# Designing a minibinder for glutamyl-tRNA amidotransferase

The binder covers a mostly helical surface of a bacterial glutamyl-tRNA amidotransferase, where lysines and arginines lie among leucines and methionines. All structures and outcomes here are model predictions, untested by experiment.

Target sequence: MSLQEQISAALKDAMRARDEVKMSTLRLVLTAIKKREKEARSLLEDQEVISVITTQIKQRRESIEQYRQAGREDLAQTEESELQILQGYMPEQVSEEEISNTLDEIIAEVGAASMKDMGTVMKAAMAKLAGKAEGGAINAMVKEKLSS

Starting binder, 74 residues: MSLLEEYLEIIKKVKDPKSAEKAIDKLIDFYVENMDEDKELTIIILQALNLSEDNPDPIKFAEDLYKELEKKVQ

Backbone model:
């Protein structure tokens, strides 16, 4: 079962259970997926769905930060609940040490030596670490490794 | 067949509690498939499904939704 199919089924279950937070969260994900599918005129692959979810996770983390700085723990808790729902569809995250070791292996394997190899390294890194680490974290770490 | 007509076809099959439960499942499925096409209709369906919580009679739910959708056919 594809990730989009899992999300669709979960939305149906949330609607039957009247779980408003889960309904709202998954409706936004599915709306974003369908919009991208219309633009691409094709179904999204799991990796593209993970990209949608990653974007929404970032949005929730930013909102949580803002609400807590404003003293609005009630709103922060709502966003935290939505964040936890989204994280349930992501692969288990790997540590920075595991990311670093994986990138060292990739850099050695492709023979990368400088920033001109950034694209090649990033393509291989995203293939191996998709959904297990944030693309921004991967990008920053690759830049650090190739710049040194 | 229009999106509205599809929704009407689903709910007019309600005759008893079992067919009502099946129709609600179909409404949810069809809503999820078409949620980006007609925002006004999508809101009506979602509101109707939320109202079914306040009125647990699935047959009355189907009757109320049918009346609401008929207003749009005009």
């Amino acid at each position: 079962m594809s990730l989009q199919e899992q999300i669709s089924a979960a939305l149906k279950d949330a609607m039957r259970a009247r779980d408003e937070v889960k309904m709202s969260t998954l409706r936004l994900v599915l709306t974003a997926i369908k919009k991208r599918e219309k633009e691409a005129r094709s179904l999204l692959e799991d990796q593209e769905v993970i990209s949608v979810i990653t974007t929404q996770i970032k949005q929730r983390r930013e909102s949580i930060e803002q609400y807590r700085q404003a003293g609005r723990e009630d709103l922060a808790q709502t966003e935290e609940s939505e964040l936890q729902i989204l994280q349930g569809y992501m692969p288990e995250q790997v540590s920075e040490e595991e990311i670093s070791n994986t990138l060292d292996e990739i850099i050695a394997e492709v023979g990368a030596a400088s920033m001109k190899d950034m694209g090649t390294v990033m393509k291989a890194a995203m293939a191996k670490l998709a959904g297990k680490a944030e693309g921004g974290a991967i990008n920053a770490m690759v830049k650090e490794k190739l710049s040194s | 067949m229009s999106l509205l007509e599809e929704y009407l076809e689903i709910i007019k099959k309600v005759k008893d509690p079992k067919s009502a439960e099946k129709a609600i499942d179909k409404l949810i499925d069809f809503y999820v498939e078409n949620m980006d096409e007609d925002k006004e209709l999508t809101i009506i369906i979602l509101q109707a499904l939320n109202l079914s919580e306040d009125n647990p009679d699935p047959i009355k739910f189907a009757e109320d939704l049918y009346k609401e959708l008929e207003k749009k056919v005009q």

Each candidate swaps binder residues in the baseline, the best design so far, and is compared with it.

## The middle of helix 2

Q: Would ordering I28W be expected to give me a better binder?

A: No, a far worse one, with no reliably predicted pose. I28 nestles against target K12, M15 and R16, a site probably too tight for tryptophan.

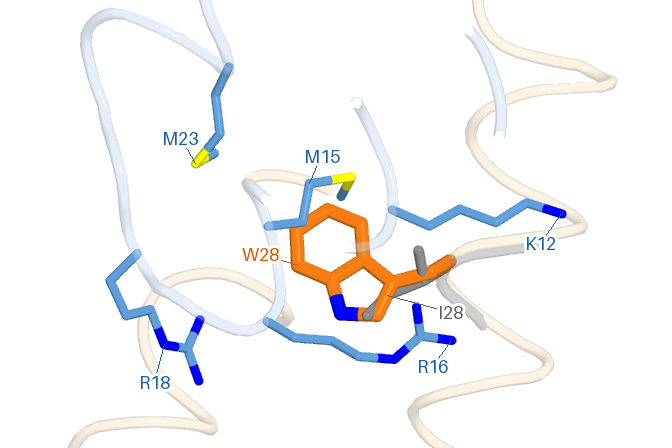
I28W laid onto the earlier pose near target K12, M15 and R16, with the old side chain gray, the new one orange and target residues blue. The close-ups each come from a single predicted structure, whose polar contacts are dashed; the text counts only contacts that most of the models share.

Q: How does D29E affect the predicted thermodynamic favourability of binding?

A: It is essentially unaffected. The longer glutamate keeps aspartate's salt bridge to target K12 and also reaches target R16, without evident benefit.

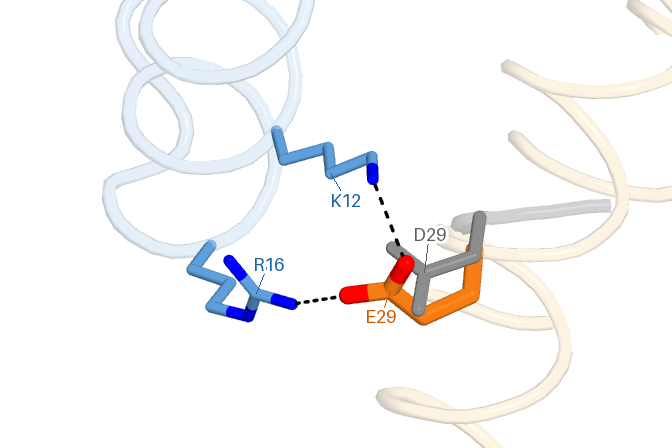
D29E with target K12 and R16.

Q: Is D25W predicted to make the binder stickier?

A: No, far less sticky, and the pose becomes uncertain. D25 forms a salt bridge with target R16. Lost charge, added bulk or both could be responsible.

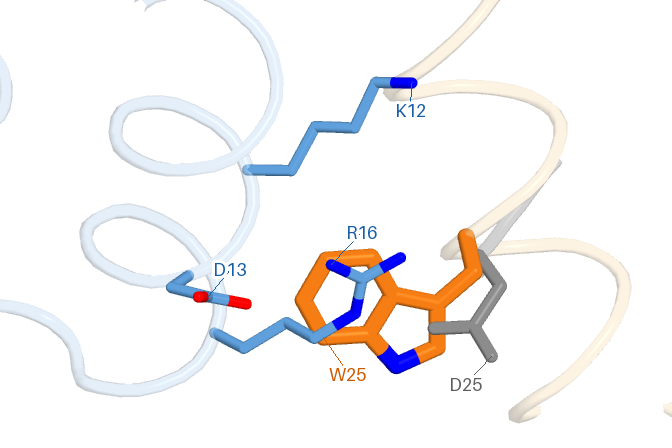
D25W laid onto the earlier pose near target K12, D13 and R16.

## Helix 3 and the neighbouring surface

Q: Is predicted binding better after K39E, or not?

A: Better, yes, and E39 joins the baseline. Neither side chain holds a lasting contact with the target, but replacing a positive charge with a negative one plausibly suits this basic surface.

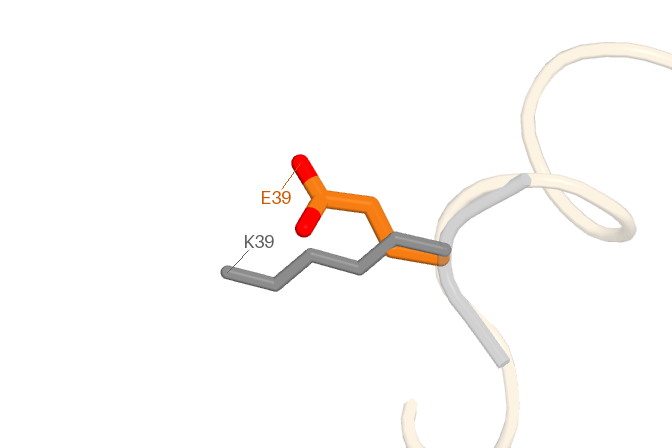
K39E, with no target residue close enough to draw.

Q: Should I expect a better binder from ordering S52T?

A: No, an equivalent one, so S52 stays. Serine and threonine both carry a hydroxyl, and both hydrogen-bond to target R18.

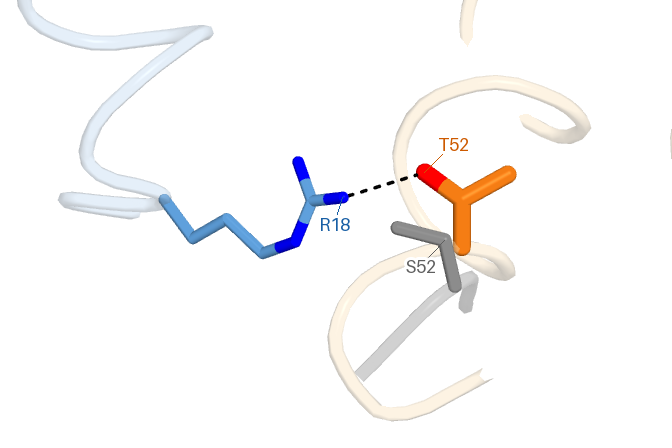
S52T with target R18.

Q: What does I43L do to the computed favourability of binding?

A: It stays about level. These similar hydrophobic side chains have no consistent contact with the target.

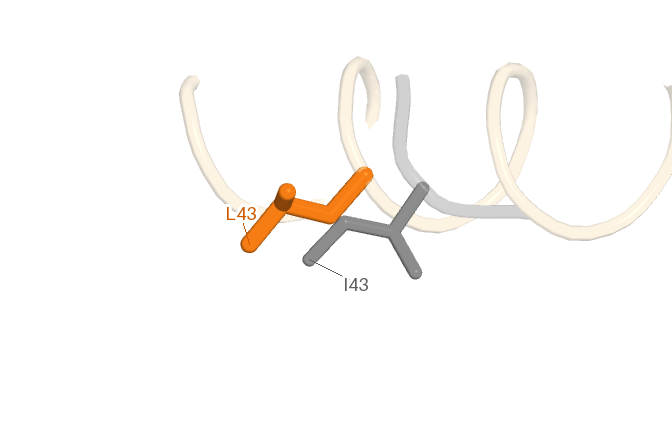
I43L, with no target residue close enough to draw.

Q: Do V32M, M35N and L46M together make the modelled binder stickier?

A: No, far less sticky, with no dependable pose. In the baseline, V32 rests against target S8, L11 and K12, M35 against target R27, L30 and K34, and L46 against target R27. Polar asparagine may suit such packing poorly, or the methionines may fit badly, but the effects cannot be separated.

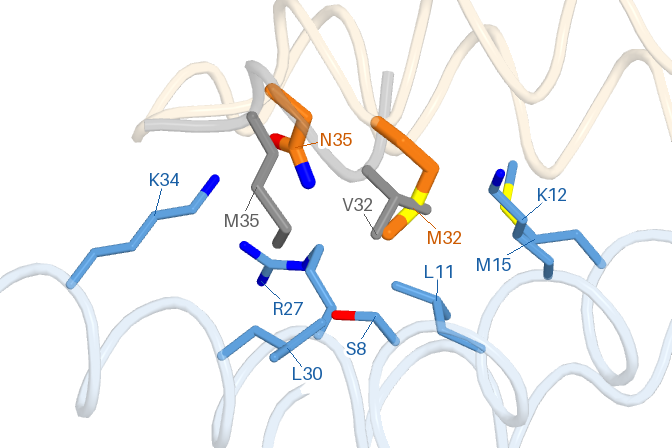
V32M and M35N near target L11, K12, R27, L30 and K34.

Q: With N50V, E53K and P56K, is binding predicted to be better, or not?

A: Better, yes, and all three are carried forward. Position 50 only grazes target E20 and M23 before and after, loop position 53 still leans on target R18, and loop position 56 has no stable contact either way. These contacts do not explain the gain.

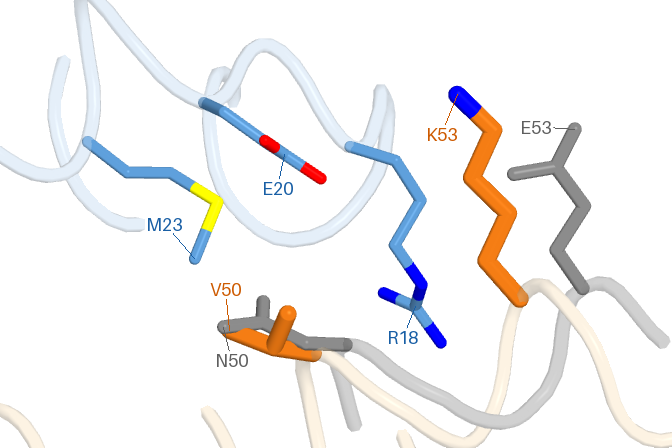
E53K and N50V with target R18, E20 and M23.

## The end of helix 2

Q: Would ordering D36G get me a better binder, as predicted?

A: No, a worse one. D36 lies against target K34 and forms a salt bridge and a backbone hydrogen bond with target K38. Glycine loses these, and binder D29 stops packing against target K12. The acid seems to matter in this baseline.

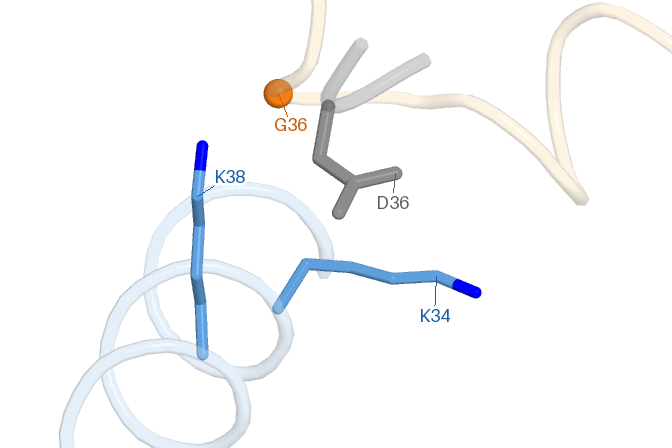
D36G with target K34 and K38.

Q: How does the predicted favourability of binding respond to M35V?

A: It goes up, and V35 enters the baseline. Valine keeps methionine's contacts with target R27, L30 and K34 but not T31. Binder E37 now pairs with target K38, binder T42 meets target R27, and binder L46 meets target M23, although binder D29 loses packing against target K12. The compact side chain may let neighbouring residues settle closer.

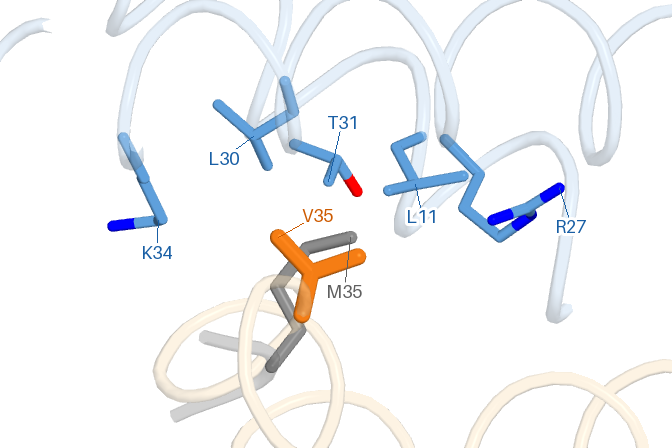
M35V with target R27, L30, T31 and K34.

Q: Are E33Y and D36V together expected to make the binder stickier?

A: No, much less sticky. Position 33 only brushes target K34 with either residue. V36 keeps aspartate's contact with target T31 but loses target K34 and the salt bridge to K38. Binder E37 also releases target K38, and binder L49 leaves target M23. Removing two acids beside target lysines is a plausible cause, though neither swap is isolated.

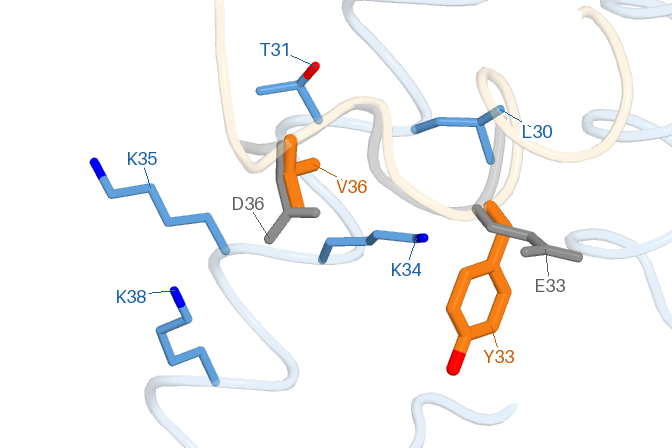
D36V and E33Y near target T31, K34, K35 and K38.

## Packing across both helices

Q: After I28L, L49A and K53S, is computed binding better, or not?

A: No, it is far worse. L28 keeps isoleucine's partners, target K12, M15 and R16. Alanine gives up most of L49's contact with target M15 and M23, and serine loses K53's contact with target R18. Other contacts rearrange, including loss of binder D29's salt bridge to target R16. Thinner cover over the methionines may contribute, but no single swap can be blamed.

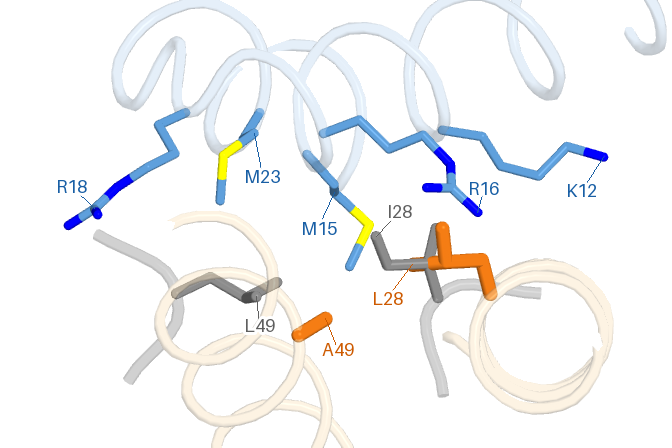
I28L and L49A with target K12, M15, R16, R18 and M23.

Q: If I order V35Y, is the prediction a better binder?

A: No, a worse one. Tyrosine retains valine's partners, target R27, L30 and K34, and hydrogen-bonds to target T31 and the backbone of R27. Binder D29 and E33 also gain contact with target K12. Added contacts need not help: since valine beats both methionine and tyrosine, this site appears to prefer something small.

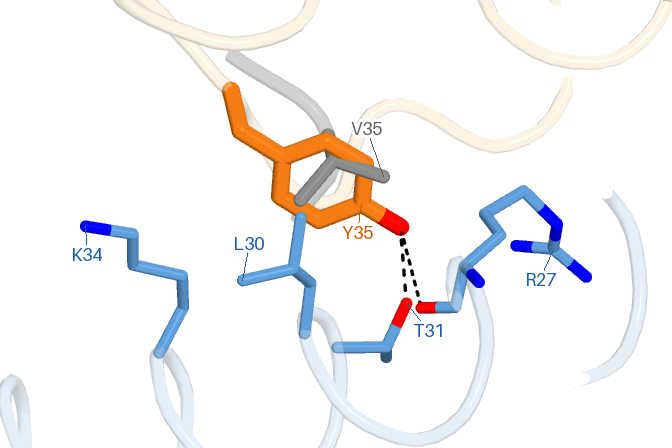
V35Y with target R27, L30, T31 and K34.

Q: How do Y31F and S52T together affect the modelled favourability of binding?

A: It goes up, and both are kept. Phenylalanine sits against target M15 and R27 as tyrosine does, while T52 loses serine's hydrogen bond to target R18. Binder E39 gains a salt bridge to target R27, and binder L46 reaches target M15. S52T alone is neutral in an earlier baseline, which points toward Y31F without proving it. A ring with no hydroxyl may suit these largely nonpolar contacts.

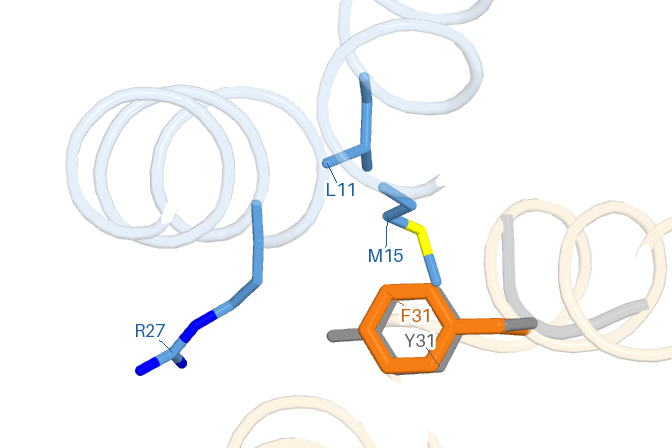
Y31F with target L11, M15 and R27.

## The rim and beyond

Q: Does D29Q make the binder stickier in the prediction?

A: No, about equally sticky. Neutral glutamine gives up aspartate's salt bridges to target K12 and R16 and only skims K12. As with D29E, pairing at this position seems to count for little.

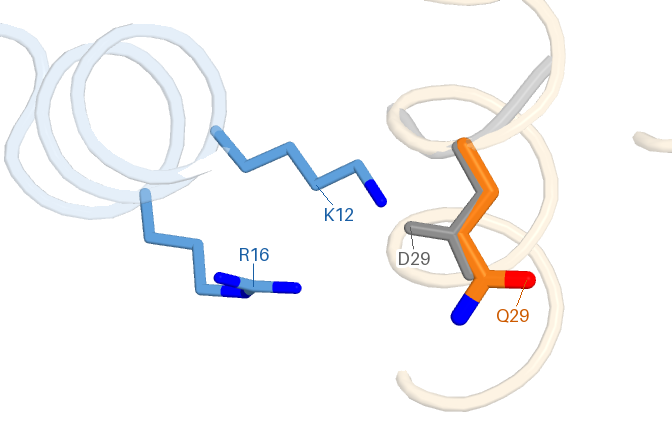
D29Q with target K12 and R16.

Q: Is binding expected to be better after L4A, or not?

A: Not better; essentially unchanged. Neither residue at this helix 1 position engages the target. Binder K56 newly meets target A17, to no clear effect.

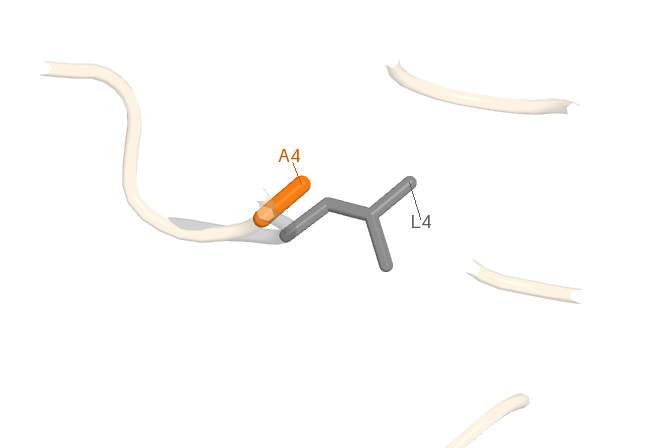
L4A, with no target residue close enough to draw.

Q: Would ordering L4A, D36G and D54E together be expected to give me a better binder?

A: No, an equivalent one, so the baseline stands. Positions 4 and 54 make no regular target contact before or after. Glycine loses D36's contacts with target K34 and K38 and only just reaches target T31. Binder L46 loses target M15, M23 and R27, while binder K53 gains a salt bridge to target E20. D36G alone hurts an earlier baseline, so its cost appears to depend on the surrounding sequence.

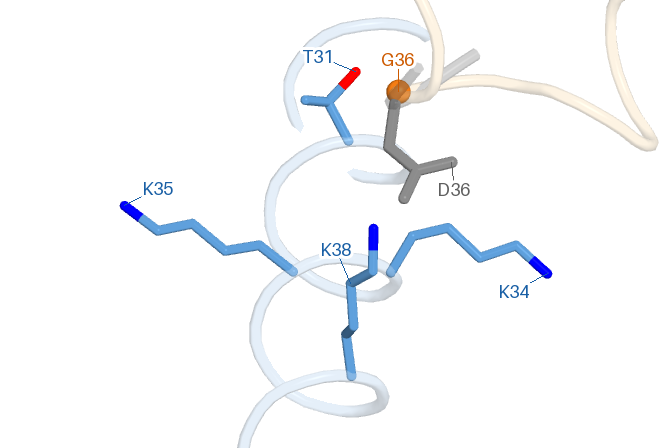
D36G with target T31, K34, K35 and K38.

## What this target wants

The best design carries Y31F, M35V, K39E, N50V, S52T, E53K and P56K. It is predicted to bind far better than the start, with a confidently modelled interface.

Final sequence: MSLLEEYLEIIKKVKDPKSAEKAIDKLIDFFVENVDEDEELTIIILQALVLTKDNKDPIKFAEDLYKELEKKVQ

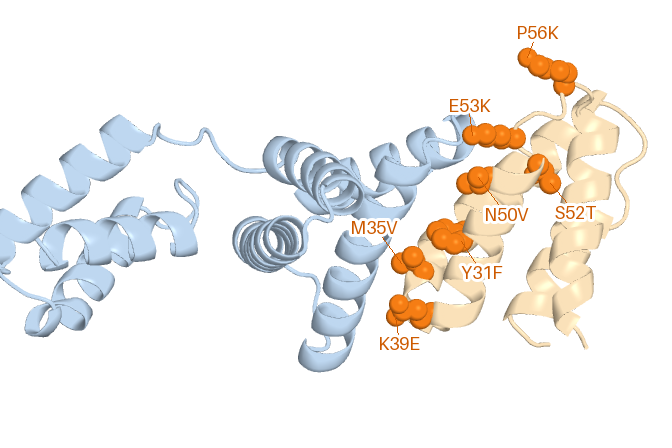
The final complex, with the target pale blue, the binder pale orange and side chains that differ from the start as orange spheres.

The predictions favor a hydrophobic centre on the binder. I28, F31 and V32 cover the region around target L11, K12 and M15, compact V35 fits against target R27, L30 and K34, and L46 and L49 cover target M15 and M23.

Around that centre, they favor acids facing basic residues: binder D25 with target R16, binder E39 with target R27, and binder D36 and E37 with target K38, though D36 is not always required. Binder V50 and K53, favored as a group with K56, meet target E20 and R18 respectively. Binder positions 4, 29, 43 and 52 tolerate the alternatives tried.

The predictions argue against tryptophan at binder position 25 or 28 and against large side chains at 35. Less specifically, they disfavor combinations that strip acids from 33 and 36, put a polar residue at 35 amid other packing changes, or shorten 49 and 53.